# Reading an antibody interface on a molybdopterin synthase sulfur carrier subunit

The starting design is an antibody Fv set against the molybdopterin synthase sulfur carrier subunit from Chloroflexota. All structures and outcomes here come from a prediction model, and real binding may differ.

Target: MKVLLFATLKERAGAPRIDVRLDGATTVAAFRALVAAQHPTLGPLLPQALVAVNQEFAFEEDAISPTDEVAIFPPVSGG

Starting design: VH: EVKLVESGPELKKPGETVKISCKASGFTDTLYLMNWVKQAPGKGLKWMGWILSGSGITTYADDFKGRFAFSLETSASTAYLQINNLKNEDTATYFCARSGIRRGAMEYWGQGTTLTVSS VL: DIVMTQAPATLSVTPGDRVSLSCRASQSVSKLLYWYQQKSHESPRLLLKYISTLVSGIPSRFSGSGSGSDFTLTINSVEPEDVGMYYCQNKMIFSSTFGGGTKLEIK

Here is the predicted structure of the unmutated complex.
Amino acid sequence: MKVLLFATLKERAGAPRIDVRLDGATTVAAFRALVAAQHPTLGPLLPQALVAVNQEFAFEEDAISPTDEVAIFPPVSGG
Amino acid sequence: EVKLVESGPELKKPGETVKISCKASGFTDTLYLMNWVKQAPGKGLKWMGWILSGSGITTYADDFKGRFAFSLETSASTAYLQINNLKNEDTATYFCARSGIRRGAMEYWGQGTTLTVSS
Amino acid sequence: DIVMTQAPATLSVTPGDRVSLSCRASQSVSKLLYWYQQKSHESPRLLLKYISTLVSGIPSRFSGSGSGSDFTLTINSVEPEDVGMYYCQNKMIFSSTFGGGTKLEIK
């Protein structure tokens, strides 16, 4: 699935989007660990990042499925 | 009690700049979106975009990319809308509207700031 | 961008009438559909979120229905204080569109 990245996350990844392999539904909390495993350079920023799922910011217990649209925002503005 | 109080009416000439403020009080949430909405005289509502608290990330609707800037002054609990190079078509009431970050709708609205741009 | 089309433009009713206001999206908007009331010289007021969820403090005579691209706001028994403009809105994280509005007035 494609994941949109903003600000310092985008800068660290070197791209506005990343691919994340997801085989089935998970939670936002578990998804952070999955992204960190597949994209290690983002790991330090992910614990505090805001996650949006299907056009809305989500809670940690909310579901993410492979067909969902996901965006990740850093906790503070650029820097 | 929560509320949003916007700055008073503005009378401007084309080419000038205006900065409209929206002061929040009574909110406990530190993570929110501040939306701005334009309503031209006798017309409907037009969403302009939002600014995210904390990070300051902004999103502008296509018609409001360029001359429009959102900002926050966290220490004063105040959001700002700045409009540069004013045009007659900017004559409208501008609302701030606050939504909570997670599953938040635009539940809280300022009273609106009336801007008149005329030669 | 998604176009939100509201009908009718004006609706004149008698107190006690059941009325329905239409909102159609140019493409599917899932559950991201909201309804607002704006009385003369006032700020908009959120009535319903996610198509049908009534906001706290809003009278139960207001209800919402629909799915995909076709949505309805229903006022089960109109009261005189319901006079005003009604707007539907699709709101996604990076874009939003209001409908053109329906004016509700009392005969």
């Amino acid at each position: 699935m494609k994941v949109l990245l903003f600000a310092t996350l985008k800068e660290r990844a070197g791209a506005p989007r990343i691919d994340v392999r997801l085989d089935g539904a998970t939670t936002v909390a578990a998804f952070r660990a999955l992204v960190a495993a597949q994209h290690p350079t983002l790991g330090p920023l992910l614990p505090q990042a805001l996650v949006a799922v299907n056009q809305e910011f989500a809670f940690e217990e909310d579901a993410i499925s492979p067909t969902d649209e996901v965006a990740i925002f850093p906790p503070v503005s650029g820097g | 009690e929560v509320k949003l109080v916007e700055s008073g009416p503005e009378l401007k000439k084309p080419g000038e700049t205006v900065k409209i403020s929206c002061k929040a009080s009574g909110f406990t949430d530190t993570l929110y979106l501040m939306n701005w909405v334009k309503q031209a005289p006798g017309k409907g509502l037009k969403w302009m975009g939002w600014i995210l608290s904390g990070s300051g990330i902004t999103t502008y609707a296509d018609d409001f990319k360029g001359r429009f800037a959102f900002s926050l002054e966290t220490s004063a609990s105040t959001a700002y809308l700045q409009i540069n190079n004013l045009k007659n078509e900017d004559t409208a009431t501008y609302f701030c509207a606050r939504s909570g970050i997670r599953r938040g709708a635009m539940e809280y609205w300022g009273q609106g700031t009336t801007l008149t741009v005329s030669s | 961008d998604i176009v939100m089309t509201q009908a009718p433009a004006t609706l004149s009713v008698t107190p006690g009438d059941r009325v329905s206001l239409s909102c159609r999206a140019s493409q599917s908007v899932s559950k991201l559909l909201y309804w607002y009331q704006q009385k003369s010289h006032e700020s908009p007021r959120l009535l319903l979120k996610y198509i049908s969820t009534l906001v706290s403090g809003i009278p139960s005579r207001f209800s919402g229905s629909g799915s995909g691209s076709d949505f309805t706001l229903t006022i089960n028994s109109v009261e005189p204080e319901d006079v005003g403009m009604y707007y539907c809105q699709n709101k996604m994280i990076f874009s939003s569109t209001f409908g053109g509005g329906t004016k509700l007035e009392i005969k």

Binder residues carry H: for the heavy chain or L: for the light chain, and target residues have no prefix. Numbering is sequential along each chain, with no antibody scheme applied.

The heavy chain's CDR-H1 rests on L50 and F57, CDR-H2 reaches L50, F73, P74 and S77, and CDR-H3 runs along F57, A58, F59 and D62. The light chain meets Q55 and E56, and its CDR-L3 also touches F6, F57 and F73. Each trial mutates the template, meaning the best design so far, and is compared with it.

## 1. H:R102T

In CDR-H3, H:R102 lies against F57, A58 and F59 and hydrogen-bonds to the A58 backbone. How does a short threonine fare here?

Result: The design ranks worse, and the template stays. Threonine touches the same residues but loses the hydrogen bond, probably for lack of reach. Contacts also shift elsewhere, so that bond may not be the whole explanation.

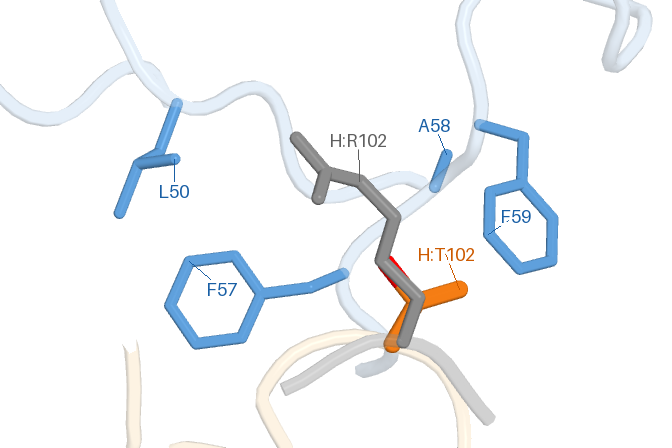
H:R102T beside F57, A58 and F59, with the old side chain gray, the new one orange and target residues blue. The close-ups each come from a single predicted structure, whose polar contacts are dashed; the text follows the consensus of the predictions, so the two can differ.

## 2. H:I57V/H:R102T/L:I93L

H:I57 in CDR-H2 touches F73 and P74. L:I93 in CDR-L3 contacts Q55, F57 and F73 and bonds to Q55 through its backbone. What happens when conservative mutations at both accompany H:R102T?

Result: Predicted binding is improved, and this becomes the template. H:V57 now meets F6 and F73, L:L93 keeps its predecessor's contacts, and H:T102 touches A58 and F59. H:L52 gains F57 and F73, while H:S55 gains P74. Since H:R102T alone ranks worse, the aliphatic mutations plausibly improve the fit, though their effects cannot be separated.

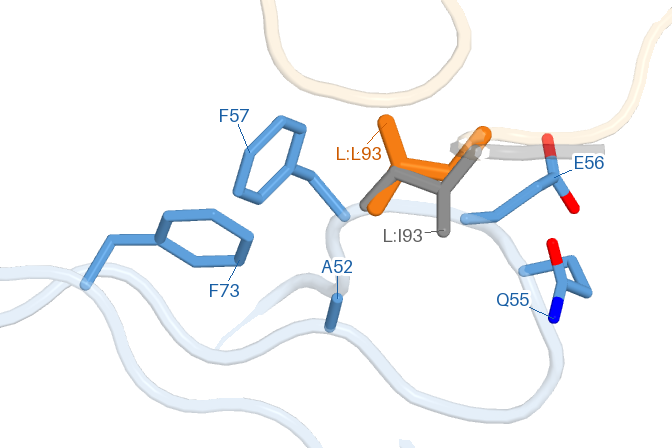
L:I93L with Q55, F57 and F73.

## 3. H:G54F

H:G54 in CDR-H2 makes a backbone-to-backbone hydrogen bond with S77. What does an aromatic ring do at this position?

Result: The modelled interaction gets much weaker, so the mutation is dropped. Phenylalanine reaches L50, P75 and V76, but the S77 bond and the H:S55 contact with P74 disappear. A rigid ring may push the loop out of place despite finding hydrophobic neighbours.

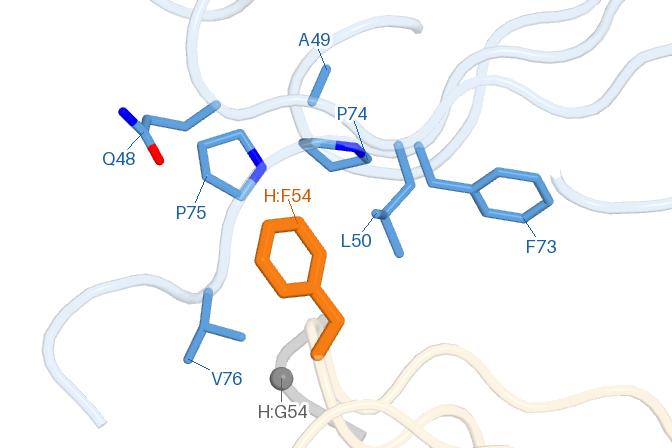
H:G54F near L50, P75 and V76.

## 4. H:S55N/H:T102V/L:F94A

H:S55 touches P74, and H:T102 touches A58 and F59. L:F94 in CDR-L3 sits against F6 and F73, with a backbone bond to Q55. How does the interface respond to changing them together?

Result: The design ranks far worse and is set aside. The model cannot place it reliably, so there are no new contacts to read. Removing the L:F94 ring from its aromatic partners is a plausible cause, but the other mutations may contribute.

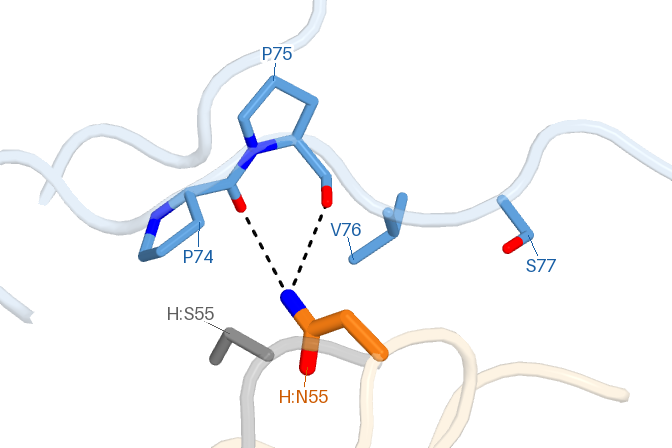
H:S55N beside P74, P75, V76 and S77.

## 5. H:L33F

H:L33 in CDR-H1 rests against F57. What comes of offering that ring an aromatic partner?

Result: By the model, this variant is much less likely to bind, and leucine stays. No dependable binding arrangement emerges. Aromatic rings can pair well, but this position may lack room for one.

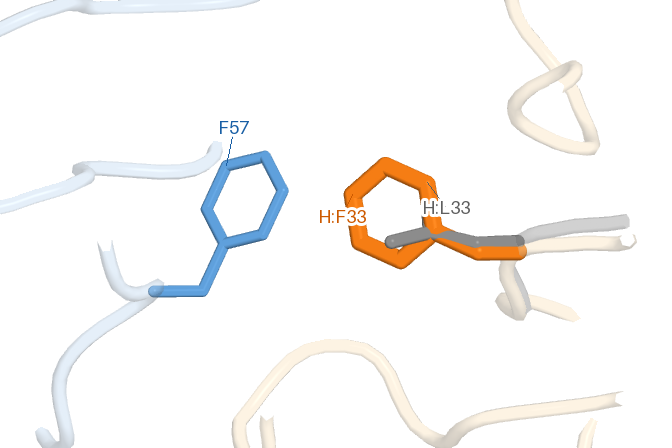
H:L33F next to F57.

## 6. L:M92L

L:M92 in CDR-L3 lies against Q55. Does it matter whether this side chain is straight or branched?

Result: Predicted binding is essentially unchanged, and the template keeps methionine. Leucine also touches Q55, suggesting that either shape serves. Contacts with P74, A58 and E56 lapse elsewhere without evident cost.

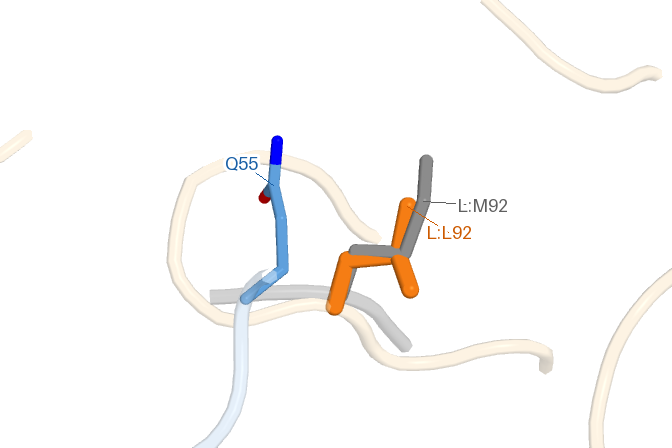
L:M92L next to Q55.

## 7. H:L52M/H:G54M/L:Y50R

H:L52 in CDR-H2 contacts L50, F57 and F73, and H:G54 bonds to S77. L:Y50 in CDR-L2 only grazes E56. What do two methionines and a positive charge bring?

Result: The design ranks about the same, so none is carried forward. H:M52 keeps the leucine's partners, H:M54 trades the S77 bond for contact with V76, and L:R50 forms a salt bridge with E56. H:L33 loses F57, and H:S55 loses P74. Gains and losses may cancel, and flexible methionine may fit at H:54 more easily than phenylalanine.

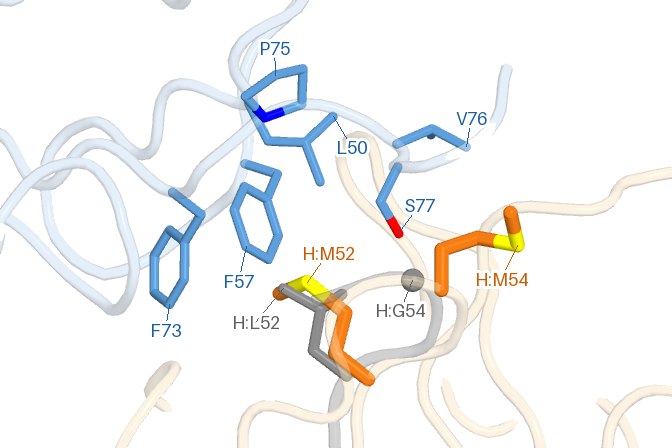
H:L52M/H:G54M among L50, F57, F73, V76 and S77.

## 8. H:G54D/H:V57P/H:T102S

H:G54 bonds to S77, H:V57 touches F6 and F73, and H:T102 touches A58 and F59. How do aspartate, proline and serine compare?

Result: Predicted binding is sharply reduced, and the template stands. The model finds no trustworthy placement. Proline could distort CDR-H2, or aspartate could put charge near hydrophobic residues, but no single cause is isolated.

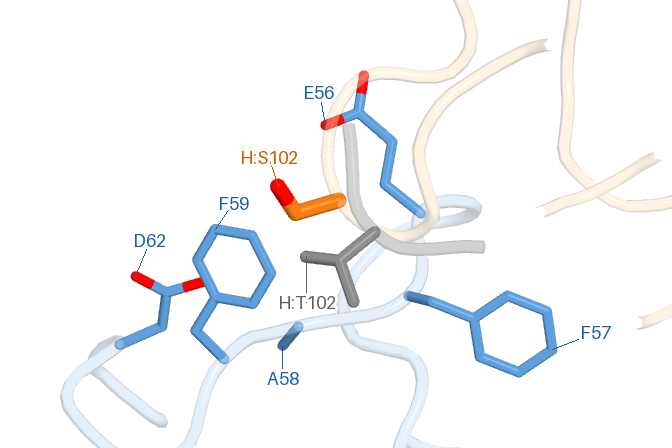
H:T102S near F57, A58 and F59.

## 9. H:I101L

H:I101 in CDR-H3 leans on F57. What follows from moving the branch of its side chain?

Result: The modelled interaction is about as strong as before, and isoleucine is retained. Leucine keeps F57 and adds L50, while H:S55 loses P74 and L:F94 loses its Q55 bond. Either aliphatic shape appears to suit this spot.

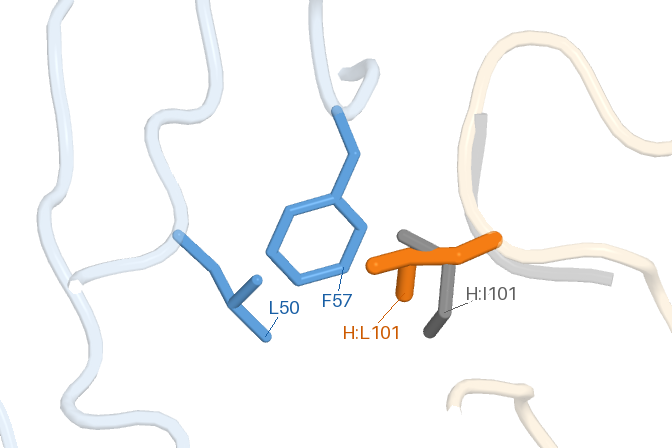
H:I101L with L50 and F57.

## 10. L:K31H

L:K31 in CDR-L1 has no consistent contact with the target. What changes with histidine?

Result: The mutation is predicted to strengthen binding and joins the template. Histidine lies against E56 and hydrogen-bonds to it. Its compact ring may present a donor more steadily than a flexible lysine does. L:F94 also gains A71, while the bond from H:G54 to S77 is lost.

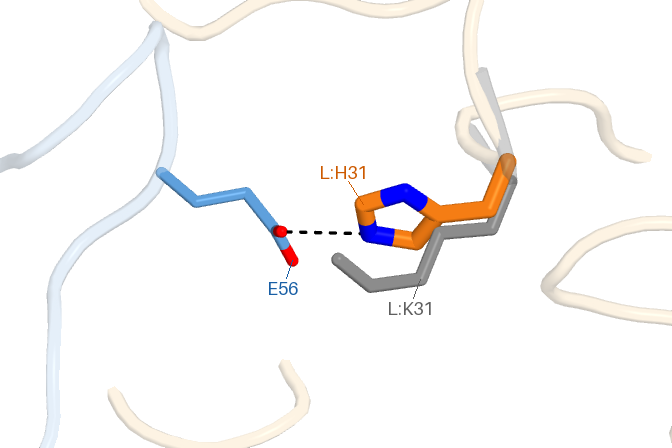
L:K31H next to E56.

## 11. H:M106S

H:M106 in CDR-H3 likewise makes no lasting target contact. What is the effect of a small polar residue there?

Result: The design ranks far better and becomes the template. Serine makes no lasting contact either, so direct contacts do not explain the gain. H:G54 regains its S77 bond and L:L32 gains Q55, which could reflect a change in how the loops or the two chains settle.

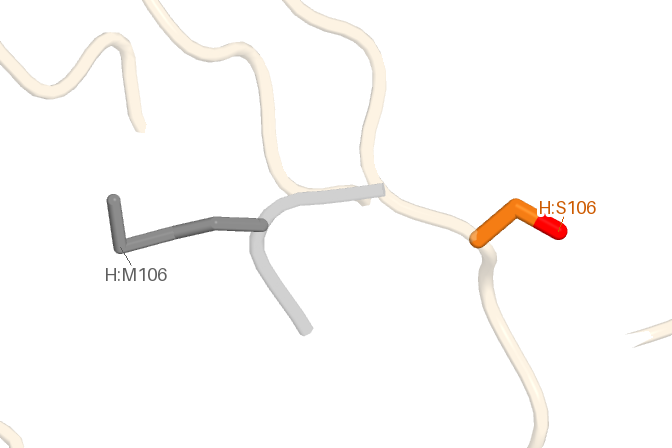
H:M106S, with the old binder laid onto the new pose and no target residue close enough to draw.

## 12. H:R103A

H:R103 in CDR-H3 lies along F59 and forms a salt bridge with D62. How does alanine perform in its place?

Result: The modelled interaction gets far weaker, and arginine stays. Alanine still touches F59 but cannot pair with D62. That points to the salt bridge as a major contributor, although a methyl group also offers F59 less surface.

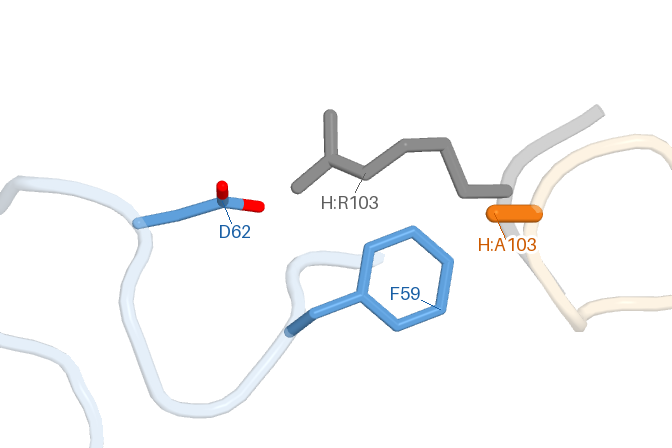
H:R103A with F59 and D62.

## 13. H:L52H

In the current template, H:L52 contacts L50 and F73. What does histidine make of these neighbours?

Result: Predicted binding is greatly reduced, so leucine remains. Histidine keeps L50 but exchanges F73 for F57, and H:G54 loses its S77 bond. A polar ring probably suits this greasy patch less well than leucine or the methionine of trial 7.

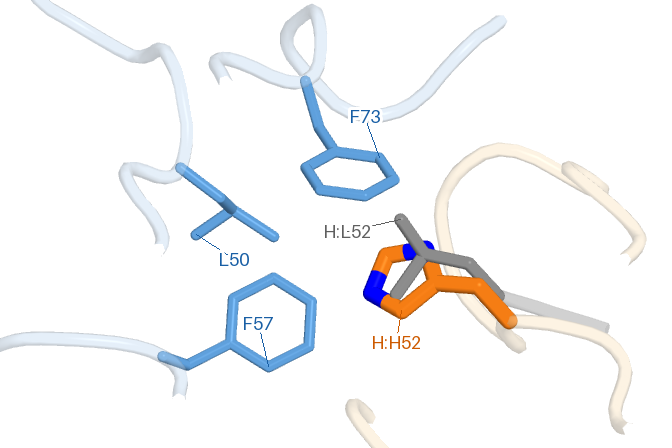
H:L52H among L50, F57 and F73.

## 14. H:R103I

H:R103 still meets F59 and D62. How does a branched hydrophobic side chain compare?

Result: This variant ranks far worse and is not kept. Isoleucine holds no steady contact with the target, and H:W50 in CDR-H2 loses its contact with F73. Together with the alanine result, this suggests that the position needs arginine's reach and charge.

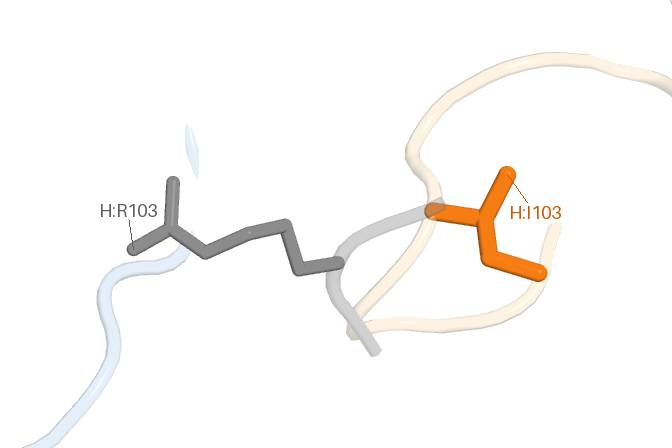
H:R103I, with the old binder laid onto the new pose and no target residue near enough to draw.

## 15. H:S55L

H:S55 in CDR-H2 touches P74. What happens when leucine faces that proline?

Result: The mutation is predicted to weaken binding, and serine stays. Leucine also touches P74 but finds no additional partner, while H:G54 loses its S77 bond. The extra bulk may nudge the loop away.

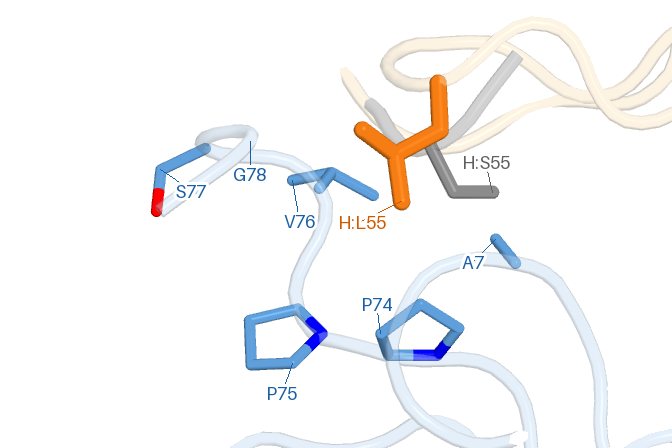
H:S55L beside P74, P75, V76 and S77.

## 16. H:S55F/L:M92Q/L:F94Q

H:S55 touches P74 and L:M92 touches Q55. L:F94 contacts F6, A71 and F73 and bonds to Q55 through its backbone. What is the effect of a ring in CDR-H2 and two glutamines in CDR-L3?

Result: The model makes binding much less likely, and the template is unchanged. H:F55 reaches P74 and P75, and L:Q92 keeps Q55, but L:Q94 only brushes F6 and Q55. H:V57 also loses F6, and the S77 bond goes. Lost aromatic contact and crowding in CDR-H2 are both plausible causes.

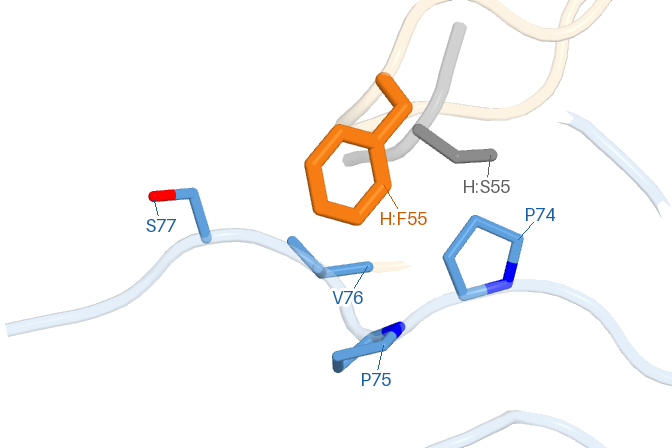
H:S55F beside P74, P75, V76 and S77.

## 17. L:L93M

L:L93 contacts Q55, F57 and F73, and its backbone bonds to Q55. How does unbranched methionine fit?

Result: The design ranks far worse, so leucine is kept. Methionine preserves the backbone bonds and the Q55 and F57 contacts, but touches E56 instead of F73. H:W50 also loses F73, and L:F94 loses its Q55 bond. A branched side chain seems to fill this space better.

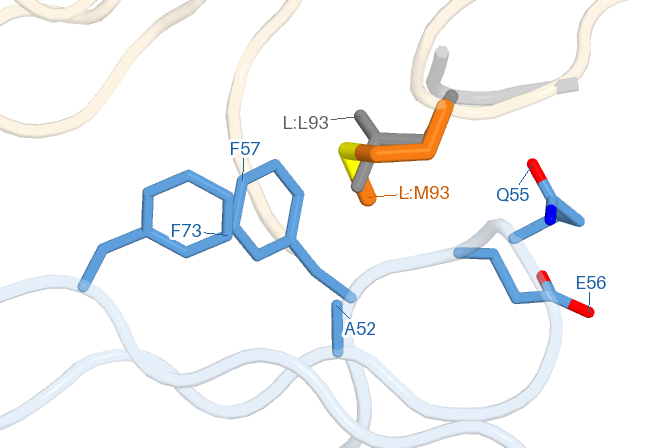
L:L93M with Q55, E56, F57 and F73.

## What this target wants from a binder

The best design comes from trial 11 and carries H:I57V/H:R102T/H:M106S/L:K31H/L:I93L. It ranks far better than the start, and its interface is predicted with confidence.

Final design: VH: EVKLVESGPELKKPGETVKISCKASGFTDTLYLMNWVKQAPGKGLKWMGWILSGSGVTTYADDFKGRFAFSLETSASTAYLQINNLKNEDTATYFCARSGITRGASEYWGQGTTLTVSS VL: DIVMTQAPATLSVTPGDRVSLSCRASQSVSHLLYWYQQKSHESPRLLLKYISTLVSGIPSRFSGSGSGSDFTLTINSVEPEDVGMYYCQNKMLFSSTFGGGTKLEIK

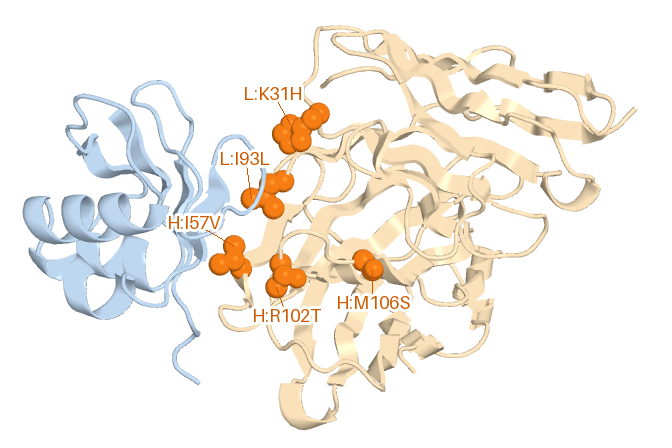
The whole final complex, with the target pale blue, the binder pale orange and the side chains that differ from the start as orange spheres.

The predictions favor close hydrophobic cover of F6, L50, F57 and F73. Aliphatic side chains at H:31, H:33, H:52, H:57, H:101 and L:93 supply it, along with the rings of H:W50 and L:F94. Leucine serves about as well as the original residue at H:101 and L:92, whereas L:93 appears to need a branch.

Around that patch, they favor arginine at H:103 for D62, histidine at L:31 for E56, and CDR-L3 backbone bonds to Q55. Small residues suit H:54 and H:55 near P74 and S77, and serine is preferred to methionine at H:106 despite making no steady target contact.

The model argues against phenylalanine at H:33 or H:54, histidine at H:52, added bulk at H:55, methionine at L:93 and removing the charge at H:103. Replacing the L:F94 ring also looks risky, though it is tested only alongside other mutations.